# A minibinder against the sheet face of a DUF4258 protein

A tyrosine stood out on the target, a bacterial DUF4258 domain-containing protein. It lay near the end of a strand, where a largely hydrophobic sheet face gave way to a tail rich in lysine and arginine. A 74-residue minibinder covered this surface with its own strands and loops. All structures and binding outcomes described here were computed, and none was measured.

Target sequence: MADQRRIYKIDPILVNGRTILQVVIDPHYEIKHRSVINDALILSLVGHLNGRRELPDARLGRYAYFATLIEHEGKQYRLIWLLEDQAIYIGVVNAYRDKRKRS

Starting binder: GLTEEDVRRLVRENFGDRADEITVVVEPRPASAPNATLYLMQFYRRGQEVGRLALYDDKDYDVASYWFIPLPER

In the starting model that tyrosine, Tyr96, was surrounded by binder Asp58, Tyr61 and Val63, while binder Asp58 and Asp60 paired with target Arg100. Further along the sheet, binder Trp67 lay across target Val24, Leu82 and Gly91 to Val93. Each mutant was made from the running best, initially this design, and compared with it. All changes were in the binder.

## Around the target's tyrosine and basic tail

Arg29 to Val, Ser32 to Glu and Asp58 to Ile together ranked worse. Position 29 only grazed the target either way. Ser32, in a loop, had hydrogen-bonded to target Asp57 and the backbone of target Ala67, and glutamate kept none of this. Isoleucine at 58 gave up the hydrogen bond to target Tyr96 and the salt bridge to target Arg100. The polar losses at either site could have been responsible.

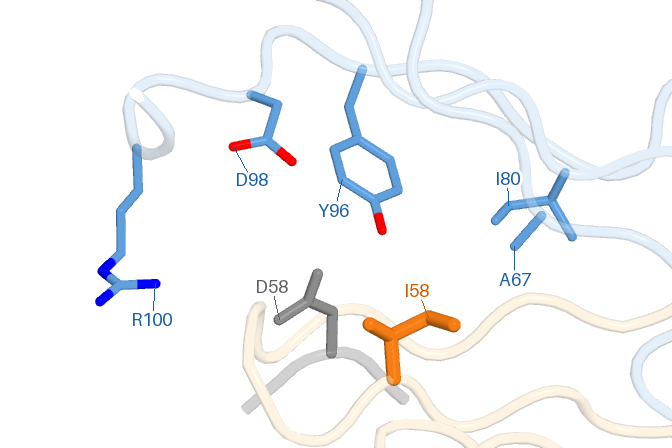
Asp58 to Ile near target Tyr96, Asp98 and Arg100, with the old side chain gray, the new one orange and target residues blue. Dashes in these pictures mark polar contacts in a single prediction; some don't hold up in repeat predictions, and the text doesn't count them.

With Asp60 to Thr and Tyr61 to Trp, computed binding went down sharply. Asp60 had paired with target Arg100, and Tyr61 had rested against target Tyr96, Asp98 and Arg100. The mutant could not be placed reliably, so the lost charge and the bulkier ring remained only possible causes.

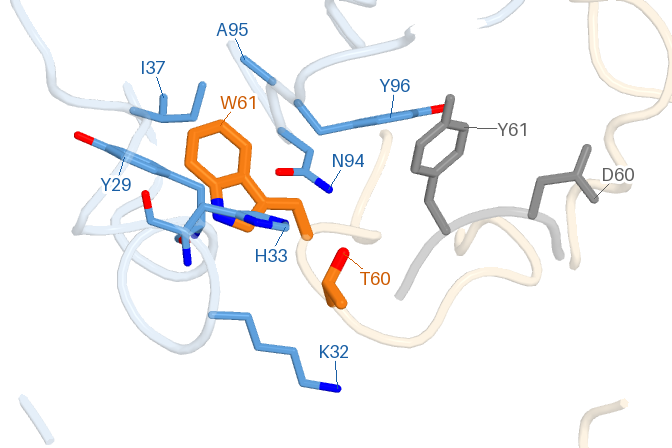
Tyr61 to Trp and Asp60 to Thr, laid onto the earlier pose near target Lys32, His33 and Tyr96.

Ala33 to Asp with Tyr61 to Glu was predicted to impair binding greatly. Asp33 gained a salt bridge to target Arg78 but also came near the like charge of target Asp98. Glu61 left the tyrosine's seat, losing its hydrogen bond to the backbone of target Lys99, and merely brushed target Lys32 and His33. The new ion pair apparently did not cover these costs.

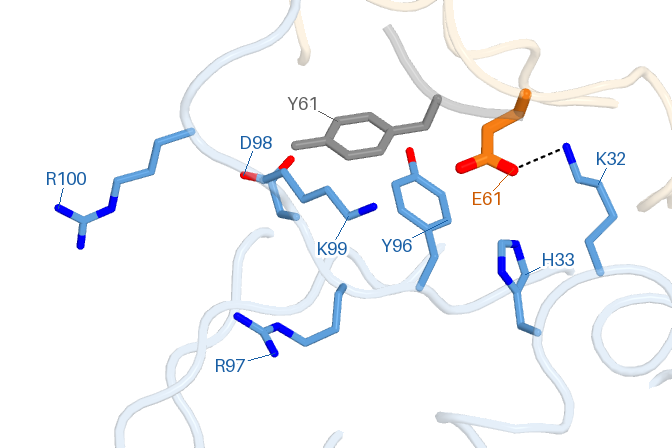
Tyr61 to Glu, with target Lys32, His33 and Tyr96 through Arg100.

## The binder's third and fourth strands

Tyr66 to His, alone, ranked worse. Both rings lay against target His28, and the backbone of binder Pro34 even gained a hydrogen bond to target Arg100. The contacts did not explain the decline, although a smaller, more polar ring might cover that histidine less well.

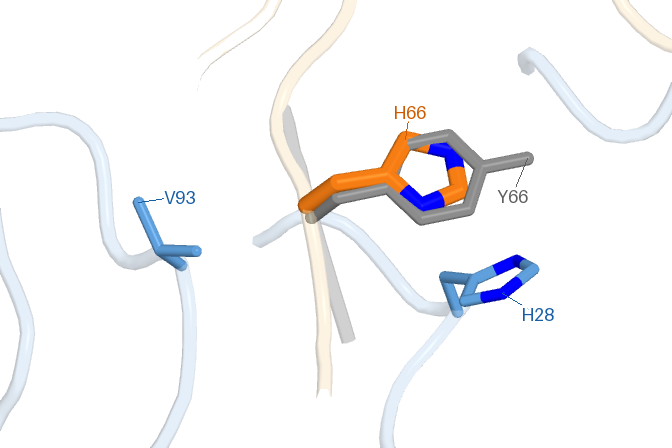
Tyr66 to His beside target His28 and Val93.

Combining Ala31 to Leu, Tyr56 to His and Asp58 to Val sent computed binding down. Leu31 gained packing against target Asp57 and Ala67, while His56 left that alanine and hydrogen-bonded to target Asn94. Val58 still touched target Tyr96 but could make neither the aspartate's hydrogen bond nor its salt bridge, a loss that may have outweighed the gains.

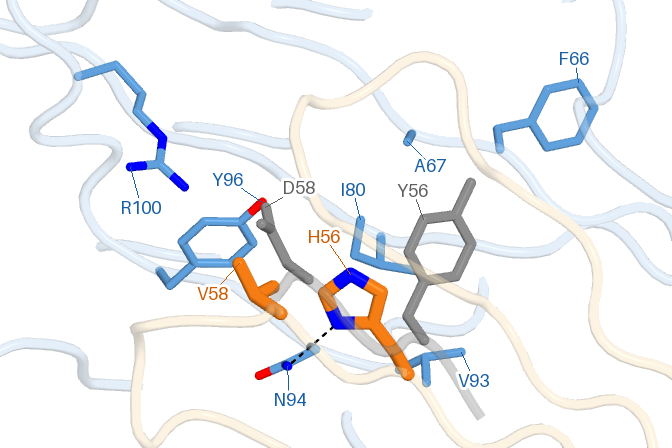
Tyr56 to His and Asp58 to Val among target Ala67, Ile80, Asn94, Tyr96 and Arg100.

The mutant carrying Asp58 to Glu and Trp67 to Thr ranked far worse. No dependable pose emerged. Glutamate preserved the charge with a longer reach, whereas threonine was much too small to cover the indole's patch around target Leu82 and Val93. That made the tryptophan the likelier loss, though the changes were not separated.

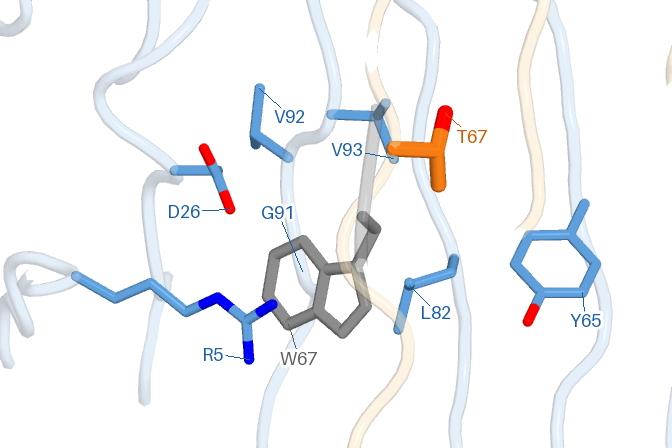
Trp67 to Thr, superposed on the earlier pose near target Arg5, Asp26, Leu82 and Gly91 to Val93.

Ile69 to Val was predicted to improve binding, and it became the running best. This fourth-strand residue stayed against target Tyr63 despite being a carbon shorter. Elsewhere, binder Tyr56 gained a hydrogen bond to target Tyr96, and the binder's Pro34 backbone gained one to target Arg100. The sheet perhaps settled more comfortably, but the Pro34 bond had also appeared with His66 and was no guarantee of a gain.

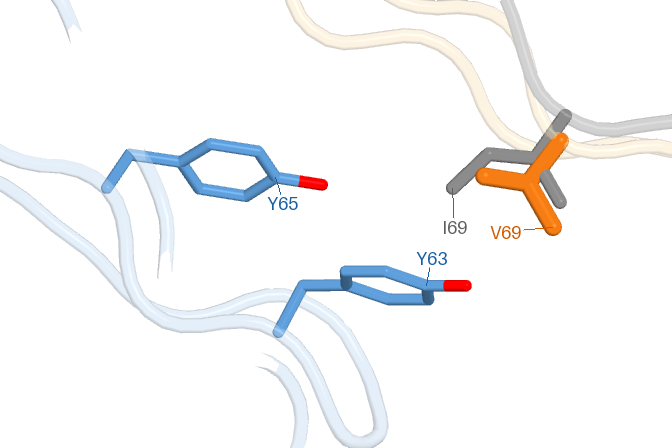
Ile69 to Val next to target Tyr63 and Tyr65.

After Pro34 to Gln, Trp67 to Gln and Val69 to Phe, computed binding went down steeply. Gln34 nearly lost touch with target Arg100. Gln67 hydrogen-bonded to the backbones of target Val24 and Val92 but surrendered much of the indole's packing, while Phe69 reached beyond target Tyr63 to the target's Arg5, Leu82 and Tyr89. Neither the new bonds nor the neighbouring ring seemed to replace what had been removed.

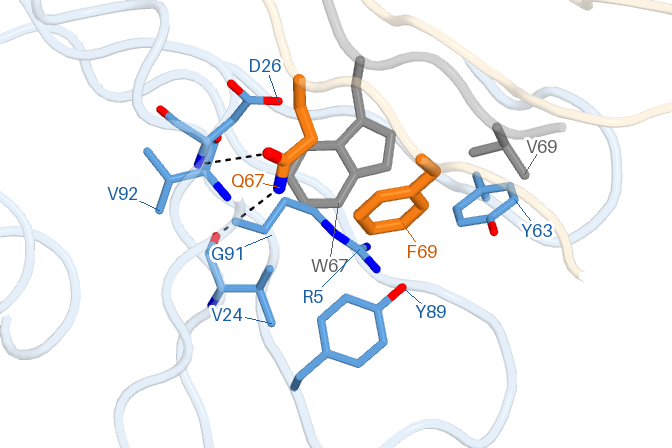
Trp67 to Gln and Val69 to Phe, with target Arg5, Val24, Tyr63, Tyr89 and Val92.

The single change Tyr56 to Glu ranked worse. From the third strand, the tyrosine had covered target Ala67, Ile80 and Tyr96 and hydrogen-bonded to the last. Glutamate lost all this and put its negative charge near target Asp57, probably a poor match for a greasy patch with an acidic rim.

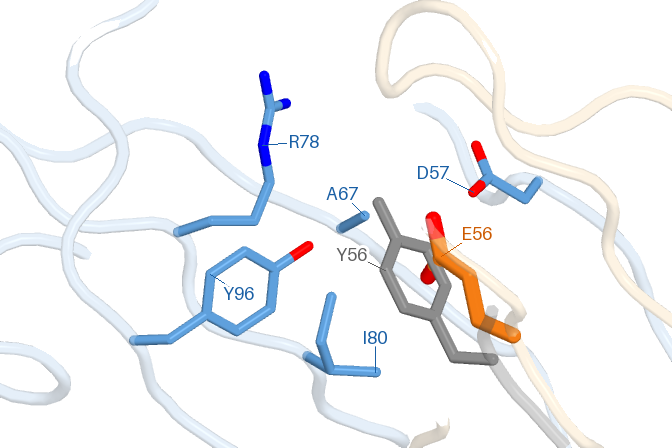
Tyr56 to Glu facing target Asp57, Ala67, Ile80 and Tyr96.

## The binder's loops and adjoining strands

Leu53 to Val, Asp58 to Gln and Tyr61 to Met were together predicted to impair binding severely. Position 53 lost a marginal contact with target Leu60. Gln58 kept the hydrogen bond to target Tyr96 but, being neutral, made no salt bridge, and Met61 turned toward target Lys32 and His33. A looser hold on the target's tail was one plausible cause.

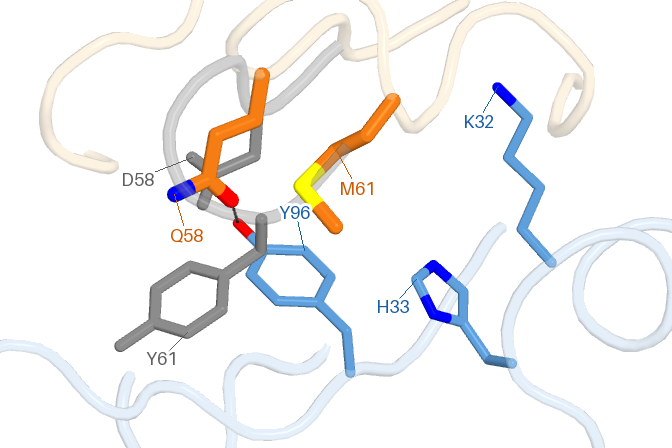
Tyr61 to Met and Asp58 to Gln near target Lys32, His33 and Tyr96, with the old binder laid onto the new pose.

Pro34 to Glu plus Tyr66 to Lys ranked far worse. Glu34 retained the backbone hydrogen bond to target Arg100, but lost the proline's packing and formed no salt bridge in return. Lys66 only skimmed target His28, where the aromatic ring had rested. At both sites a flexible charged chain had replaced a ring, which likely weakened the fit.

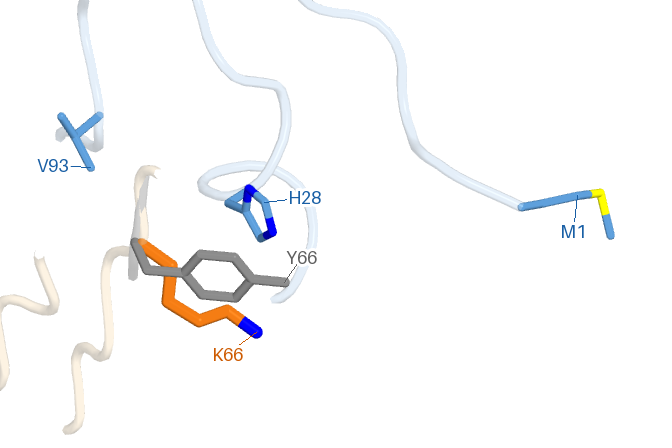
Tyr66 to Lys with target Met1, His28 and Val93.

Changing Tyr61 to Ile and Asp62 to Phe brought computed binding down. Isoleucine still lay against target Tyr96 and Arg100, but had no hydroxyl to offer the tail's backbone. Phe62 forfeited the salt bridge to target Lys32 and found little to rest on. Hydrophobic bulk appeared to be a poor trade at this charged edge.

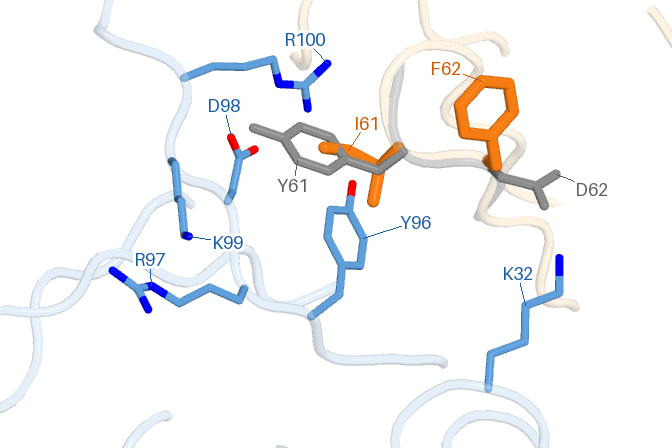
Tyr61 to Ile and Asp62 to Phe beside target Lys32 and Tyr96 through Arg100.

## Across the sheet from target Leu60 to target Arg5

Leu53 to His, by itself, ranked far worse. The leucine had scarcely reached target Leu60, and histidine made no lasting contact, although the hydrogen bond from binder Tyr56 to target Tyr96 disappeared. The contacts hardly accounted for so large an effect. Leucine may instead have supported the binder's own fold.

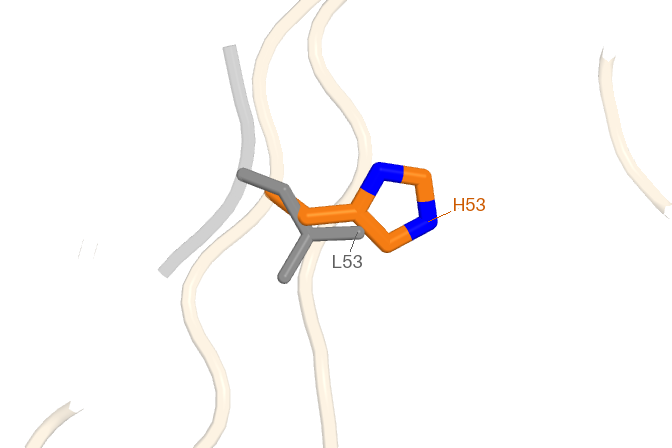
Leu53 to His, with no target residue near enough to be drawn.

Asn14 to Thr with Leu40 to Met was predicted to impair binding. Position 14, in the first helix, had no stable target contact before or after. Met40, on the second strand, met target Ala58, Leu60 and Tyr65 just as leucine had. Apart from a lost backbone hydrogen bond between binder Pro34 and target Arg100, the interface offered no explanation.

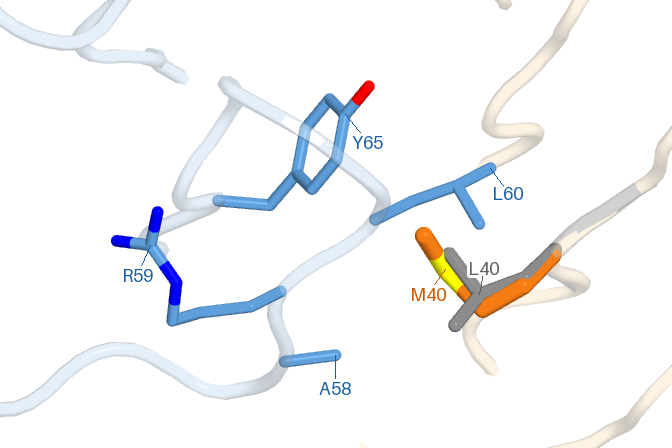
Leu40 to Met against target Ala58, Leu60 and Tyr65.

For Glu13 to Gln, Pro34 to Asp and Phe68 to Leu, computed binding went far down. Helical position 13 stayed clear of the target, and Asp34 lost the proline's packing against target Arg100. Leu68 touched target Asp26 but no longer made the backbone hydrogen bond to target Arg5. The whole binder shifted, parting its Tyr56 from target Tyr96, so the cause could not be localized.

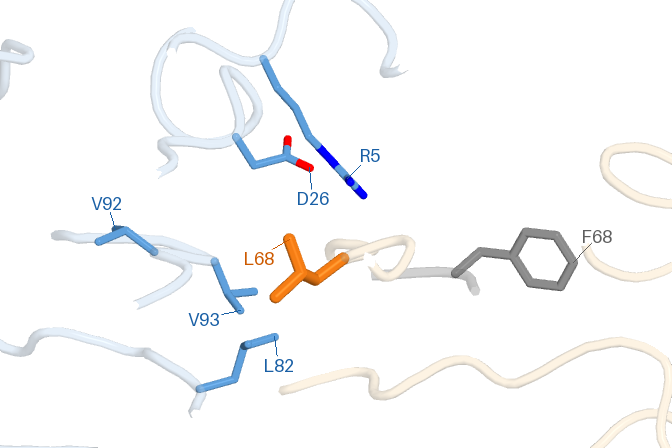
Phe68 to Leu near target Arg5, Asp26 and Leu82, with the old binder superposed on the new pose.

## The rims of the interface

Gln42 to Arg together with Tyr61 to Gln ranked better, and both were carried forward. The contacts did not explain why. Arg42 touched target Leu60 less than glutamine had, and Gln61 abandoned the tail for a glancing contact with target Lys32. Binder Lys59 came to lie against target Arg100 despite their like charges. Since the other mutants replacing Tyr61 had all lost ground, Arg42 might have been the helpful change, but it was never tested alone.

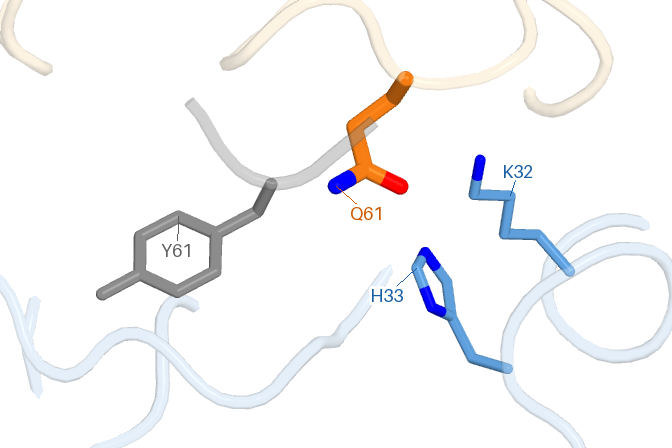
Tyr61 to Gln near target Lys32 and His33, with the old binder laid onto the new pose.

With Arg52 to Leu and Leu53 to Val, computed binding went down. Leu52 kept the contact with target Leu60 and added target Tyr63, while Val53 remained peripheral and binder Leu40 left target Tyr65. These mixed contacts gave no clear reason, though the result fitted a structural role for Leu53.

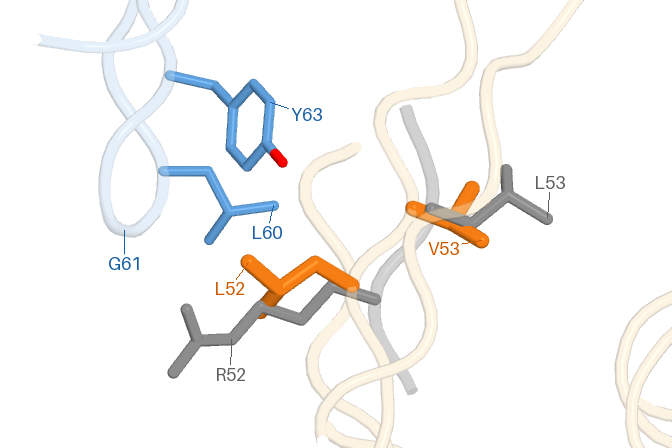
Arg52 to Leu and Leu53 to Val beside target Leu60, Gly61 and Tyr63.

Gln48 to Arg, Lys59 to Pro and Gln61 to Tyr were jointly predicted to improve binding, giving a new running best. The restored tyrosine again lay against target Tyr96, Asp98 and Arg100 and hydrogen-bonded to the backbones of target Lys99 and Arg100. Pro59 removed a positive charge from beside that arginine and may have stiffened the loop. Neither it nor Arg48 contacted the target consistently, and the credit could not be divided among the changes.

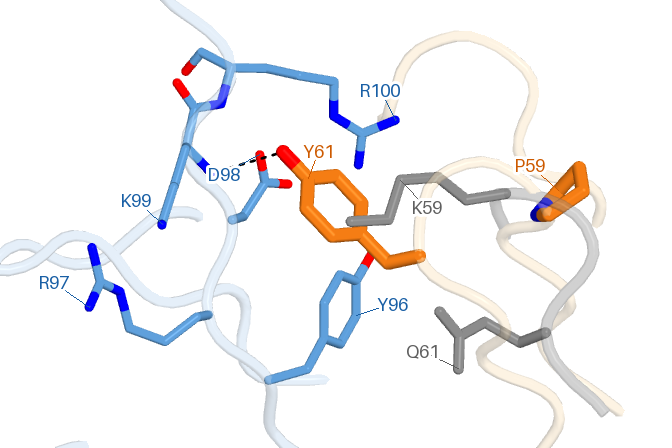
Gln61 to Tyr and Lys59 to Pro along target Tyr96 through Arg100, with the old binder overlaid on the new pose.

Phe68 to Val ranked far worse. The backbone hydrogen bond to target Arg5 went, as did the packing of binder Tyr66 against target His28 and the bond from binder Ser32 to target Ala67. Because Phe68 had engaged the target through its main chain, its ring probably acted indirectly, perhaps by positioning the fourth strand. Leucine here had lost the same backbone bond.

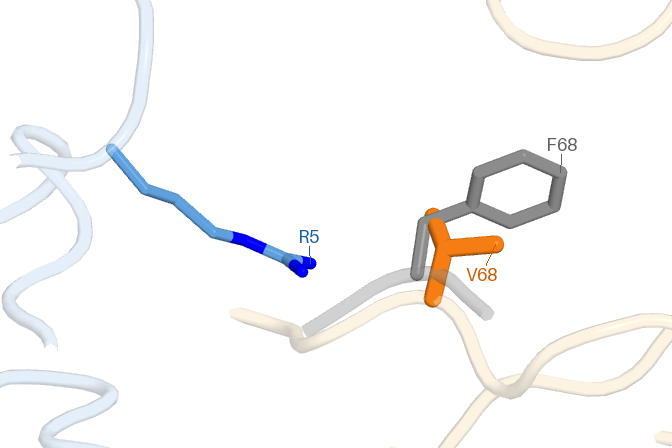
Phe68 to Val next to target Arg5.

## The interface as a whole

The best design overall carried Gln42 to Arg, Gln48 to Arg, Lys59 to Pro and Ile69 to Val, with Tyr61 back in place. It ranked far better than the start, and its interface was predicted with confidence.

Final binder: GLTEEDVRRLVRENFGDRADEITVVVEPRPASAPNATLYLMRFYRRGREVGRLALYDDPDYDVASYWFVPLPER

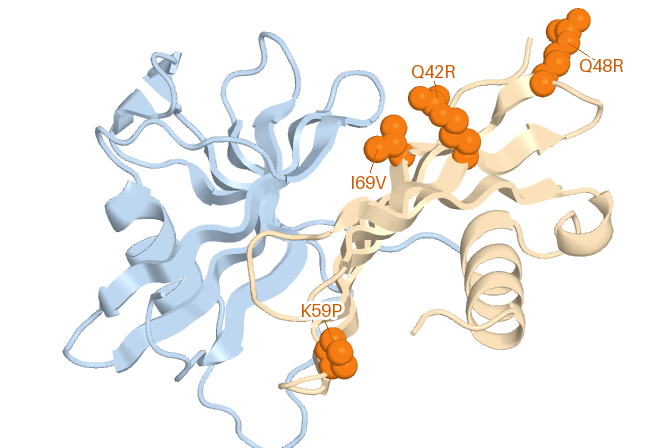
The final complex, with the target pale blue, the binder pale orange and side chains that differ from the start as orange spheres.

Across the target's sheet, the predictions favored aromatic cover from the binder: Trp67 over target Val24, Leu82 and Gly91 to Val93, Tyr56 over target Ala67, Ile80 and Tyr96, and Tyr66 against target His28. Beside target Tyr63, they preferred valine to isoleucine at binder position 69. They also favored keeping binder Leu53 and Phe68, although those side chains did little directly at the interface.

Around the edges, where the evidence came from combined changes, the favored binder offered Asp58 and Asp60 to target Arg100, Asp62 to target Lys32, and a small hydrogen-bonding Ser32 to target Asp57. Its Pro34 and Tyr61 lay against the tail, though glutamine at 61 was tolerated in one combination, and its Leu40, Arg42 and Arg52 gathered around target Leu60. The predictions argued against shrinking the aromatic side chains on the strands, trading the aspartates for hydrophobic residues, and placing new acids beside target Asp57 or Asp98.